Mutations in an antibody Fv against a Robiginitomaculum toxin

A phenylalanine on a helix of the target, a toxin from Robiginitomaculum sp., presents its ring amid a site that mixes aliphatic, amide and charged side chains. All structures and binding outcomes here are computed, and none comes from an assay.

Target: MVLNLKISDYAKSQIKGIADYGRKHWGELQSDEYVNDLFGVLEMLQQYPNAGRLFEYDWAHFVNEKIYLFPNNSHQIFYLVSENAVEIIAIGGSWQLPENVLP

Starting Fv: VH: EVQLQQSGAELVKPGASVKLSCTASGFDIEDQTMHWVKQRPEKGLEWIGRILADLDVIKYDPKFQDKATITADTSSNTAYLQLSSLTSEDTAVYYCAGISRTTSNYWGQGTTLTVSS VL: DIQMTQSPASLSASVGETVTITCRASGNINNKLAWYQQKQGKSPQLLVYNAANLVDGVPSRFSGSGSGTQYSLKINSLQPEDFGSYYCQHFSFTSHTFGGGTKLEIK

Numbering runs sequentially along each chain and follows no antibody scheme. That phenylalanine, target F39, initially meets heavy-chain L52 and L55 in CDR-H2 and light-chain F93 in CDR-L3. Each step mutates the incumbent, the best design so far.

Step 1 combines light-chain N50Y in CDR-L2 with S92R and T94N in CDR-L3. The original residues only graze the target, N50 at V2, S92 at E43, and T94 at G40 and E43. With these mutations, predicted affinity falls sharply, and the starting design stays. No reliable pose emerges, so contacts cannot explain the loss.

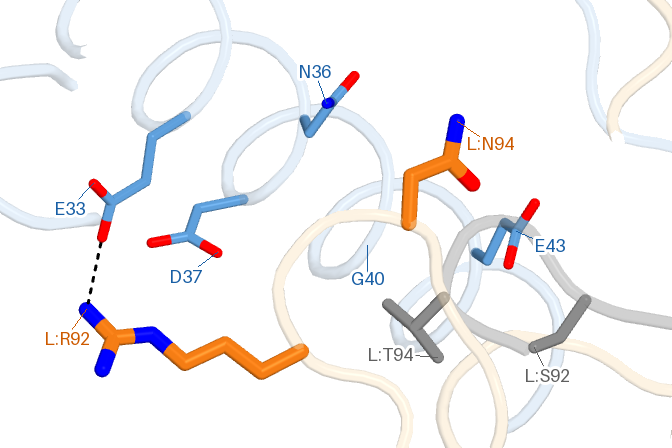
Light-chain T94N and S92R near target N36, G40 and E43, with old side chains gray, new ones orange and target residues blue. The close-ups each come from a single predicted structure, whose polar contacts are dashed; the text goes by what most predictions agree on, which may be fewer bonds.

Step 2 makes heavy-chain R50L and L52F with light-chain N50Y. Heavy-chain R50 hydrogen-bonds to target N36, L52 rests against target F39, and light-chain N50 brushes target V2. The variant is predicted to engage the target far less strongly than the incumbent. Its placement is uncertain, and removing the bond to N36 is one possible cause.

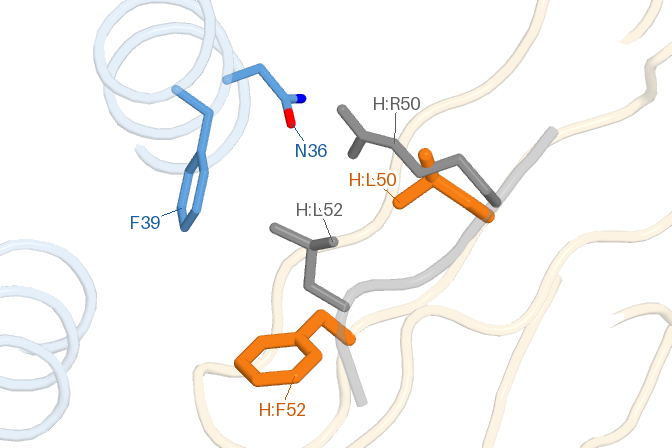
Heavy-chain L52F and R50L, overlaid on the earlier pose, with target N36 and F39.

Step 3 introduces heavy-chain D54N, K59R and T103L. D54 lightly touches target K12 and K16, K59 grazes target N36, and T103 in CDR-H3 has no stable contact. Computed affinity is far lower than the incumbent's. Without a dependable pose, the cause remains unresolved.

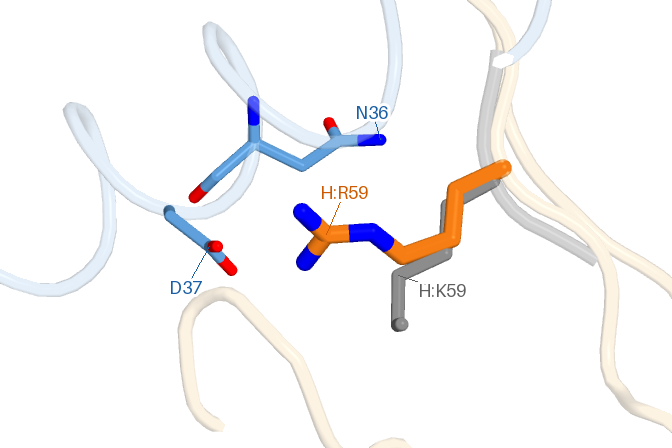
Heavy-chain K59R, overlaid on the earlier pose, with target N36 and D37.

Step 4 makes heavy-chain I58R, at a CDR-H2 position whose backbone hydrogen-bonds to target D32 and N36. The variant shows a large predicted gain in affinity and becomes the incumbent. The arginine keeps those bonds, lies against target E28 and forms salt bridges with E28 and D32. Its long, positive side chain probably complements an acidic patch that isoleucine leaves unused. Elsewhere, heavy-chain D56 gains a salt bridge to target R23, and target E43 gains a hydrogen bond from light-chain T94 while losing its packing with light-chain K32.

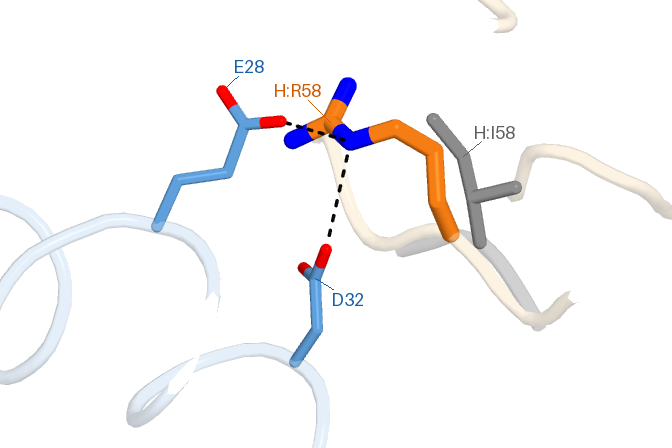
Heavy-chain I58R with target E28 and D32.

Step 5 pairs heavy-chain R101V with light-chain F93Y. R101 hydrogen-bonds to the backbone of target L5, while F93 contacts target F39 and E43 and bonds to E43 through its backbone. The variant is expected to bind more strongly, and both mutations carry forward. V101 makes no lasting contact, but Y93 keeps the ring's contacts and adds target L5. Light-chain S92 now hydrogen-bonds to E43, and T94 meets F39. A better-seated CDR-L3 may account for the gain, although this step cannot separate the mutations.

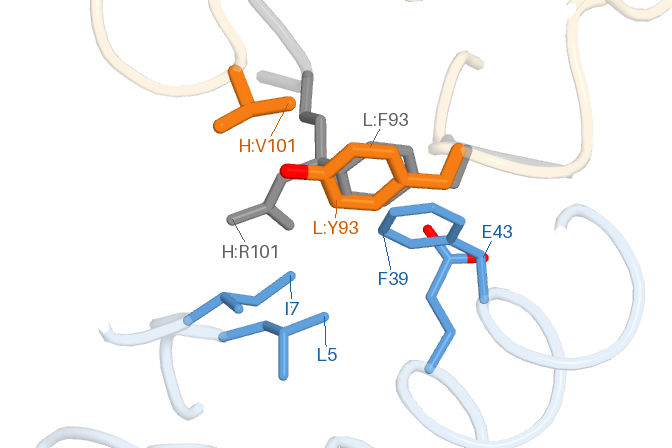
Light-chain F93Y and heavy-chain R101V with target L5, I7, F39 and E43.

Step 6, light-chain S92Y, replaces the serine that hydrogen-bonds to target E43. Next to the incumbent, the variant is predicted to bind worse. The tyrosine lies against E43 and bonds to target Q46, while light-chain K32 loses its bond to Q46 and Y93 its packing against E43. The bulky ring seems to gain contacts at its neighbors' expense.

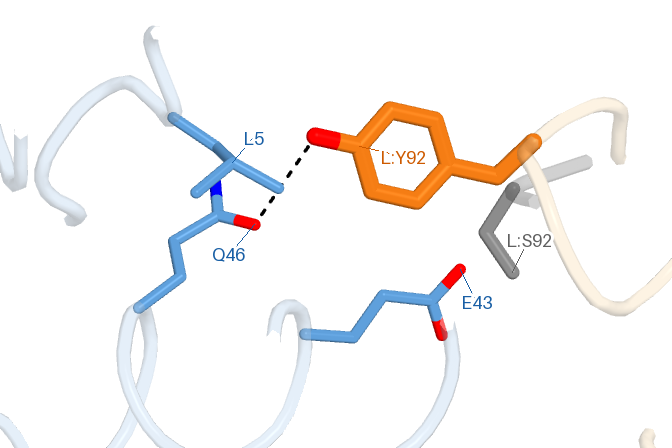
Light-chain S92Y with target L5, E43 and Q46.

Step 7 combines heavy-chain R58L with light-chain Y93F and T94S. R58 pairs with target E28 and D32, Y93 contacts target L5, F39 and E43, and T94 touches F39 and bonds to E43. With these changes, modelled affinity drops steeply. L58 retains only a backbone bond to target N36, F93 loses L5, and S94 disengages. The salt bridge from heavy-chain D56 to target R23 also disappears. Losses on both chains probably contribute.

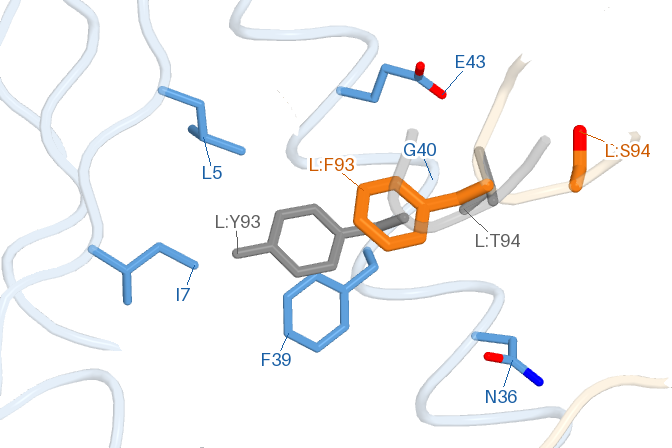
Light-chain Y93F and T94S with target L5, F39 and E43.

Step 8 makes heavy-chain R50G alone, removing the side chain that hydrogen-bonds to target N36. The variant is computed to engage the target far more weakly than the incumbent, and has no trustworthy pose. The arginine appears important in its own right, whether for that bond or for supporting a loop that glycine could loosen.

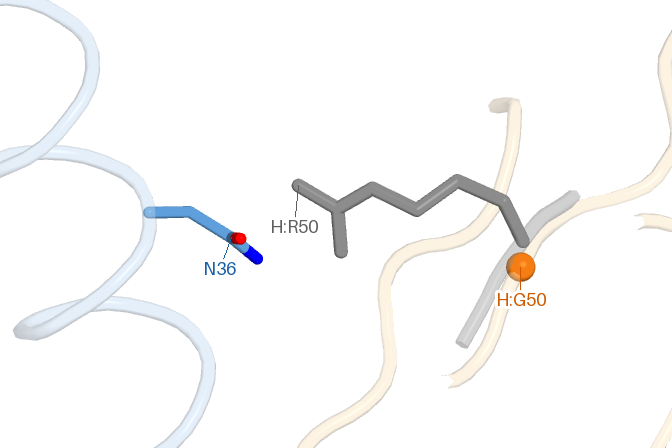
Heavy-chain R50G, overlaid on the earlier pose, with target N36.

Step 9 joins heavy-chain R50S and L52I to light-chain S92I. The old residues contact target N36, F39 and E43, respectively. Predicted affinity is much lower, and the binder cannot be placed with confidence. This fits a need for R50, although the other mutations may add to the loss.

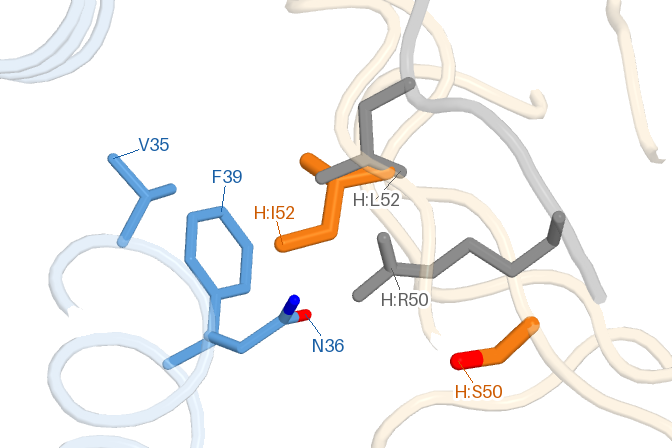
Heavy-chain L52I and R50S with target V35, N36 and F39.

Step 10 makes heavy-chain R58T with light-chain K32N and Y93A. R58 bridges to target E28 and D32, K32 in CDR-L1 pairs with target E43 and bonds to Q46, and Y93 covers target L5, F39 and E43. Compared with the incumbent, the variant shows a large computed loss of affinity. No pose is convincing, plausibly because charge pairs and aromatic packing are removed together.

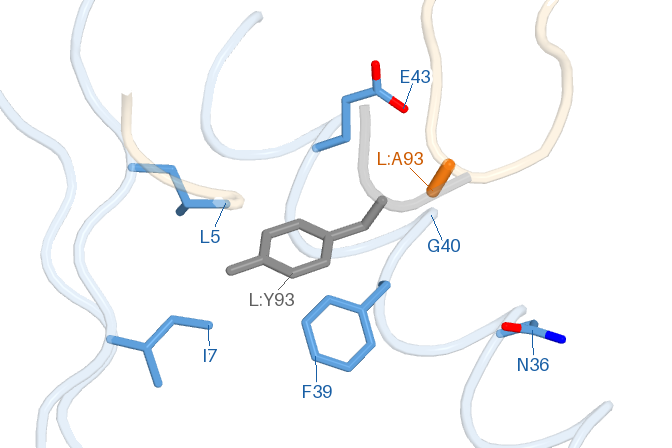
Light-chain Y93A with target L5, F39 and E43.

Step 11 introduces light-chain S92K, Y93R and T94H. All three original residues contact target E43, and Y93 and T94 also meet target F39. The variant is expected to bind far more weakly. K92 and R93 merely brush E43, and H94 has no persistent contact. Positive charge near a glutamate apparently cannot substitute for close packing and well-placed hydrogen bonds.

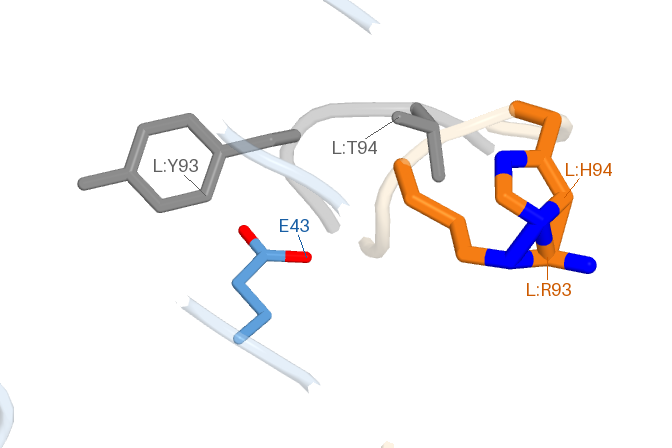
Light-chain Y93R and T94H near target E43, with the old binder overlaid on the new pose.

Step 12 combines heavy-chain D54E and L55F with light-chain S92T. D54 grazes target K16, L55 sits against target I15, K16 and F39, and S92 bonds to target E43. The variant is predicted to bind better than the incumbent and replaces it. E54 and F55 both reach target K12, F55 keeps the leucine's contacts, and T92 preserves the hydrogen bond. The larger heavy-chain side chains may cover this helix more fully, but no mutation can be credited alone.

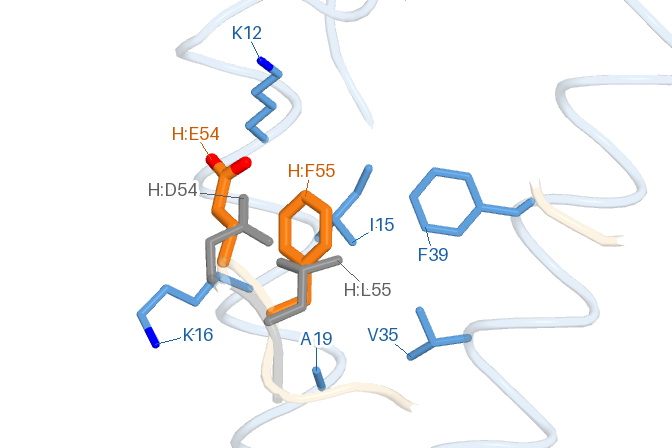
Heavy-chain L55F and D54E with target K12, I15, K16 and F39.

Step 13 makes heavy-chain K59N with light-chain T92V and Y93R. K59 rests on target N36, T92 bonds to target E43, and Y93 spans target L5, F39 and E43. With these mutations, predicted affinity falls a long way. R93 finds a salt bridge with target D37, but N59 scarcely reaches N36, V92 disengages, and light-chain T94 loses F39 and its bond to E43. The new charge pair seems a poor exchange for the loop's original fit.

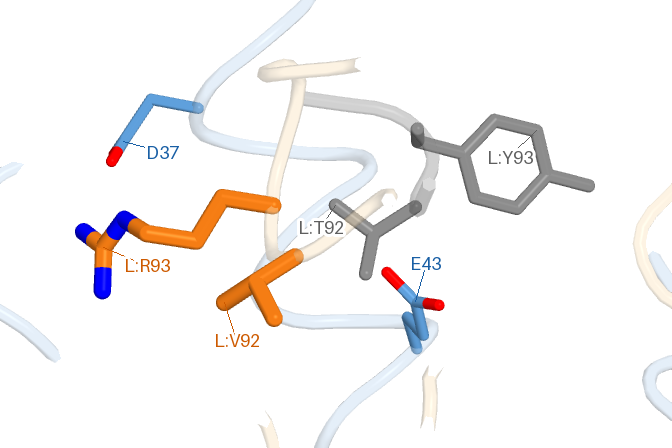
Light-chain Y93R and T92V near target D37 and E43, with the old binder overlaid on the new pose.

Step 14, light-chain T92N, replaces the threonine that hydrogen-bonds to target E43. The variant is modelled to engage the target about as strongly as the incumbent, which stays. N92 packs against E43, light-chain T94 adds a backbone bond to it, and heavy-chain E54 loses target K12. The hydrogen bond from position 92 thus appears replaceable.

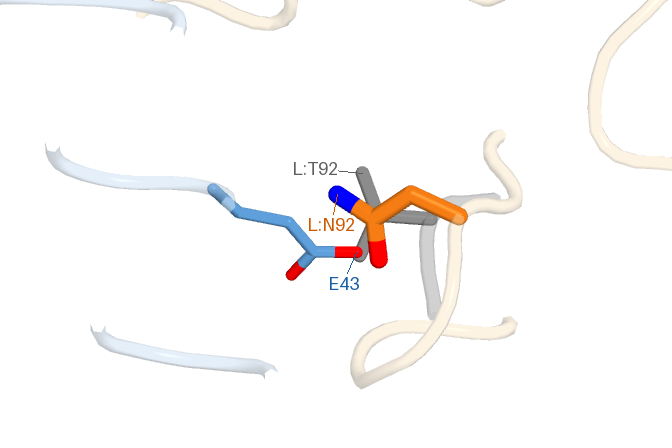
Light-chain T92N with target E43.

Step 15 introduces heavy-chain D56R and V57S. D56 forms a salt bridge with target R23, and V57 lies against target D32 and V35. Computed affinity is far below the incumbent's. The pose shifts, R56 sits close to the like-charged R23, S57 keeps only V35, and heavy-chain R58 no longer packs against target E28. Repulsion and reduced packing are both plausible causes.

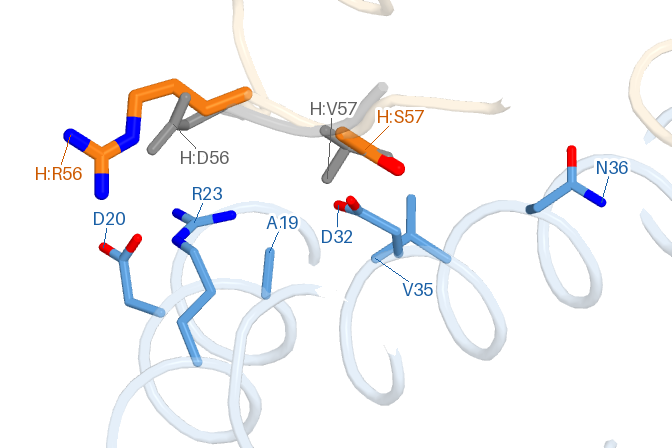
Heavy-chain V57S and D56R with target R23, D32 and V35.

Step 16 pairs heavy-chain R58H with light-chain Y93A, changing the partner of target E28 and D32 and the ring over target L5, F39 and E43. The variant shows a large predicted loss of affinity. H58 touches both acids and hydrogen-bonds to D32 but forms no salt bridge, and heavy-chain D56 loses its bridge to target R23. A93 no longer reaches L5. Mostly neutral histidine probably cannot stand in for arginine, though the missing ring may matter too.

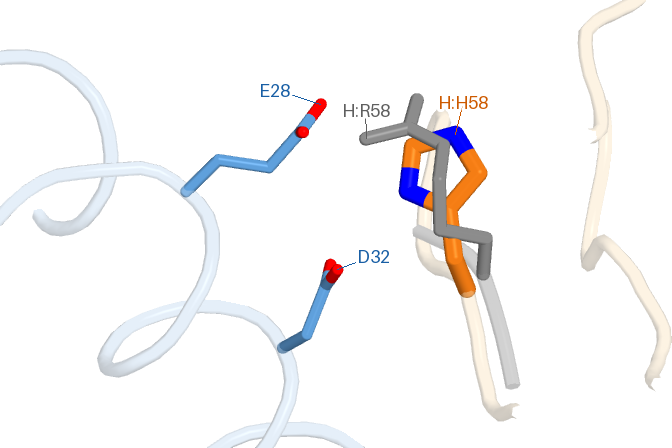
Heavy-chain R58H with target E28 and D32.

Step 17 makes light-chain Y93F alone, removing the hydroxyl from the ring that contacts target L5, F39 and E43. Next to the incumbent, the variant is predicted to bind worse. F93 keeps L5 and E43, but both it and light-chain T94 lose F39. The hydroxyl has no identified hydrogen bond to the target, so it may act by positioning the ring and loop.

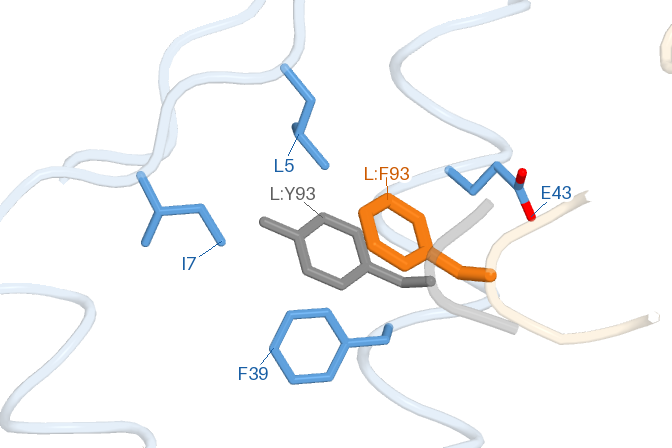
Light-chain Y93F with target L5, I7, F39 and E43.

The best design is that of step 12, carrying heavy-chain D54E, L55F, I58R and R101V and light-chain S92T and F93Y. It is predicted to bind far better than the start, with a confidently modelled interface.

Final Fv: VH: EVQLQQSGAELVKPGASVKLSCTASGFDIEDQTMHWVKQRPEKGLEWIGRILAEFDVRKYDPKFQDKATITADTSSNTAYLQLSSLTSEDTAVYYCAGISVTTSNYWGQGTTLTVSS VL: DIQMTQSPASLSASVGETVTITCRASGNINNKLAWYQQKQGKSPQLLVYNAANLVDGVPSRFSGSGSGTQYSLKINSLQPEDFGSYYCQHFTYTSHTFGGGTKLEIK

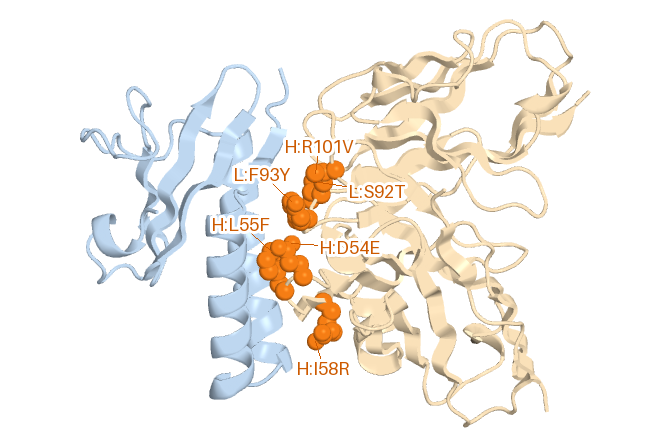
The final complex, with the target pale blue, the binder pale orange and side chains that differ from the start as orange spheres.

The predictions favor a binder that surrounds target F39 with CDR-H2 and CDR-L3 and matches the charges nearby. On the heavy chain, single mutations support arginine at 58, facing target E28 and D32, and arginine at 50, facing target N36. Combined mutations suggest an acid at 56 for target R23, hydrophobic side chains at 52, 55 and 57, and glutamate at 54 beside phenylalanine at 55 to reach target K12.

On the light chain, the predictions favor tyrosine at 93 over target L5, F39 and E43, flanked by small polar residues: threonine or asparagine at 92 and, less certainly, threonine at 94. They disfavor a bulky ring at light-chain 92, arginine or alanine at light-chain 93, positive charge facing target R23, and every tested replacement of heavy-chain R50 or R58.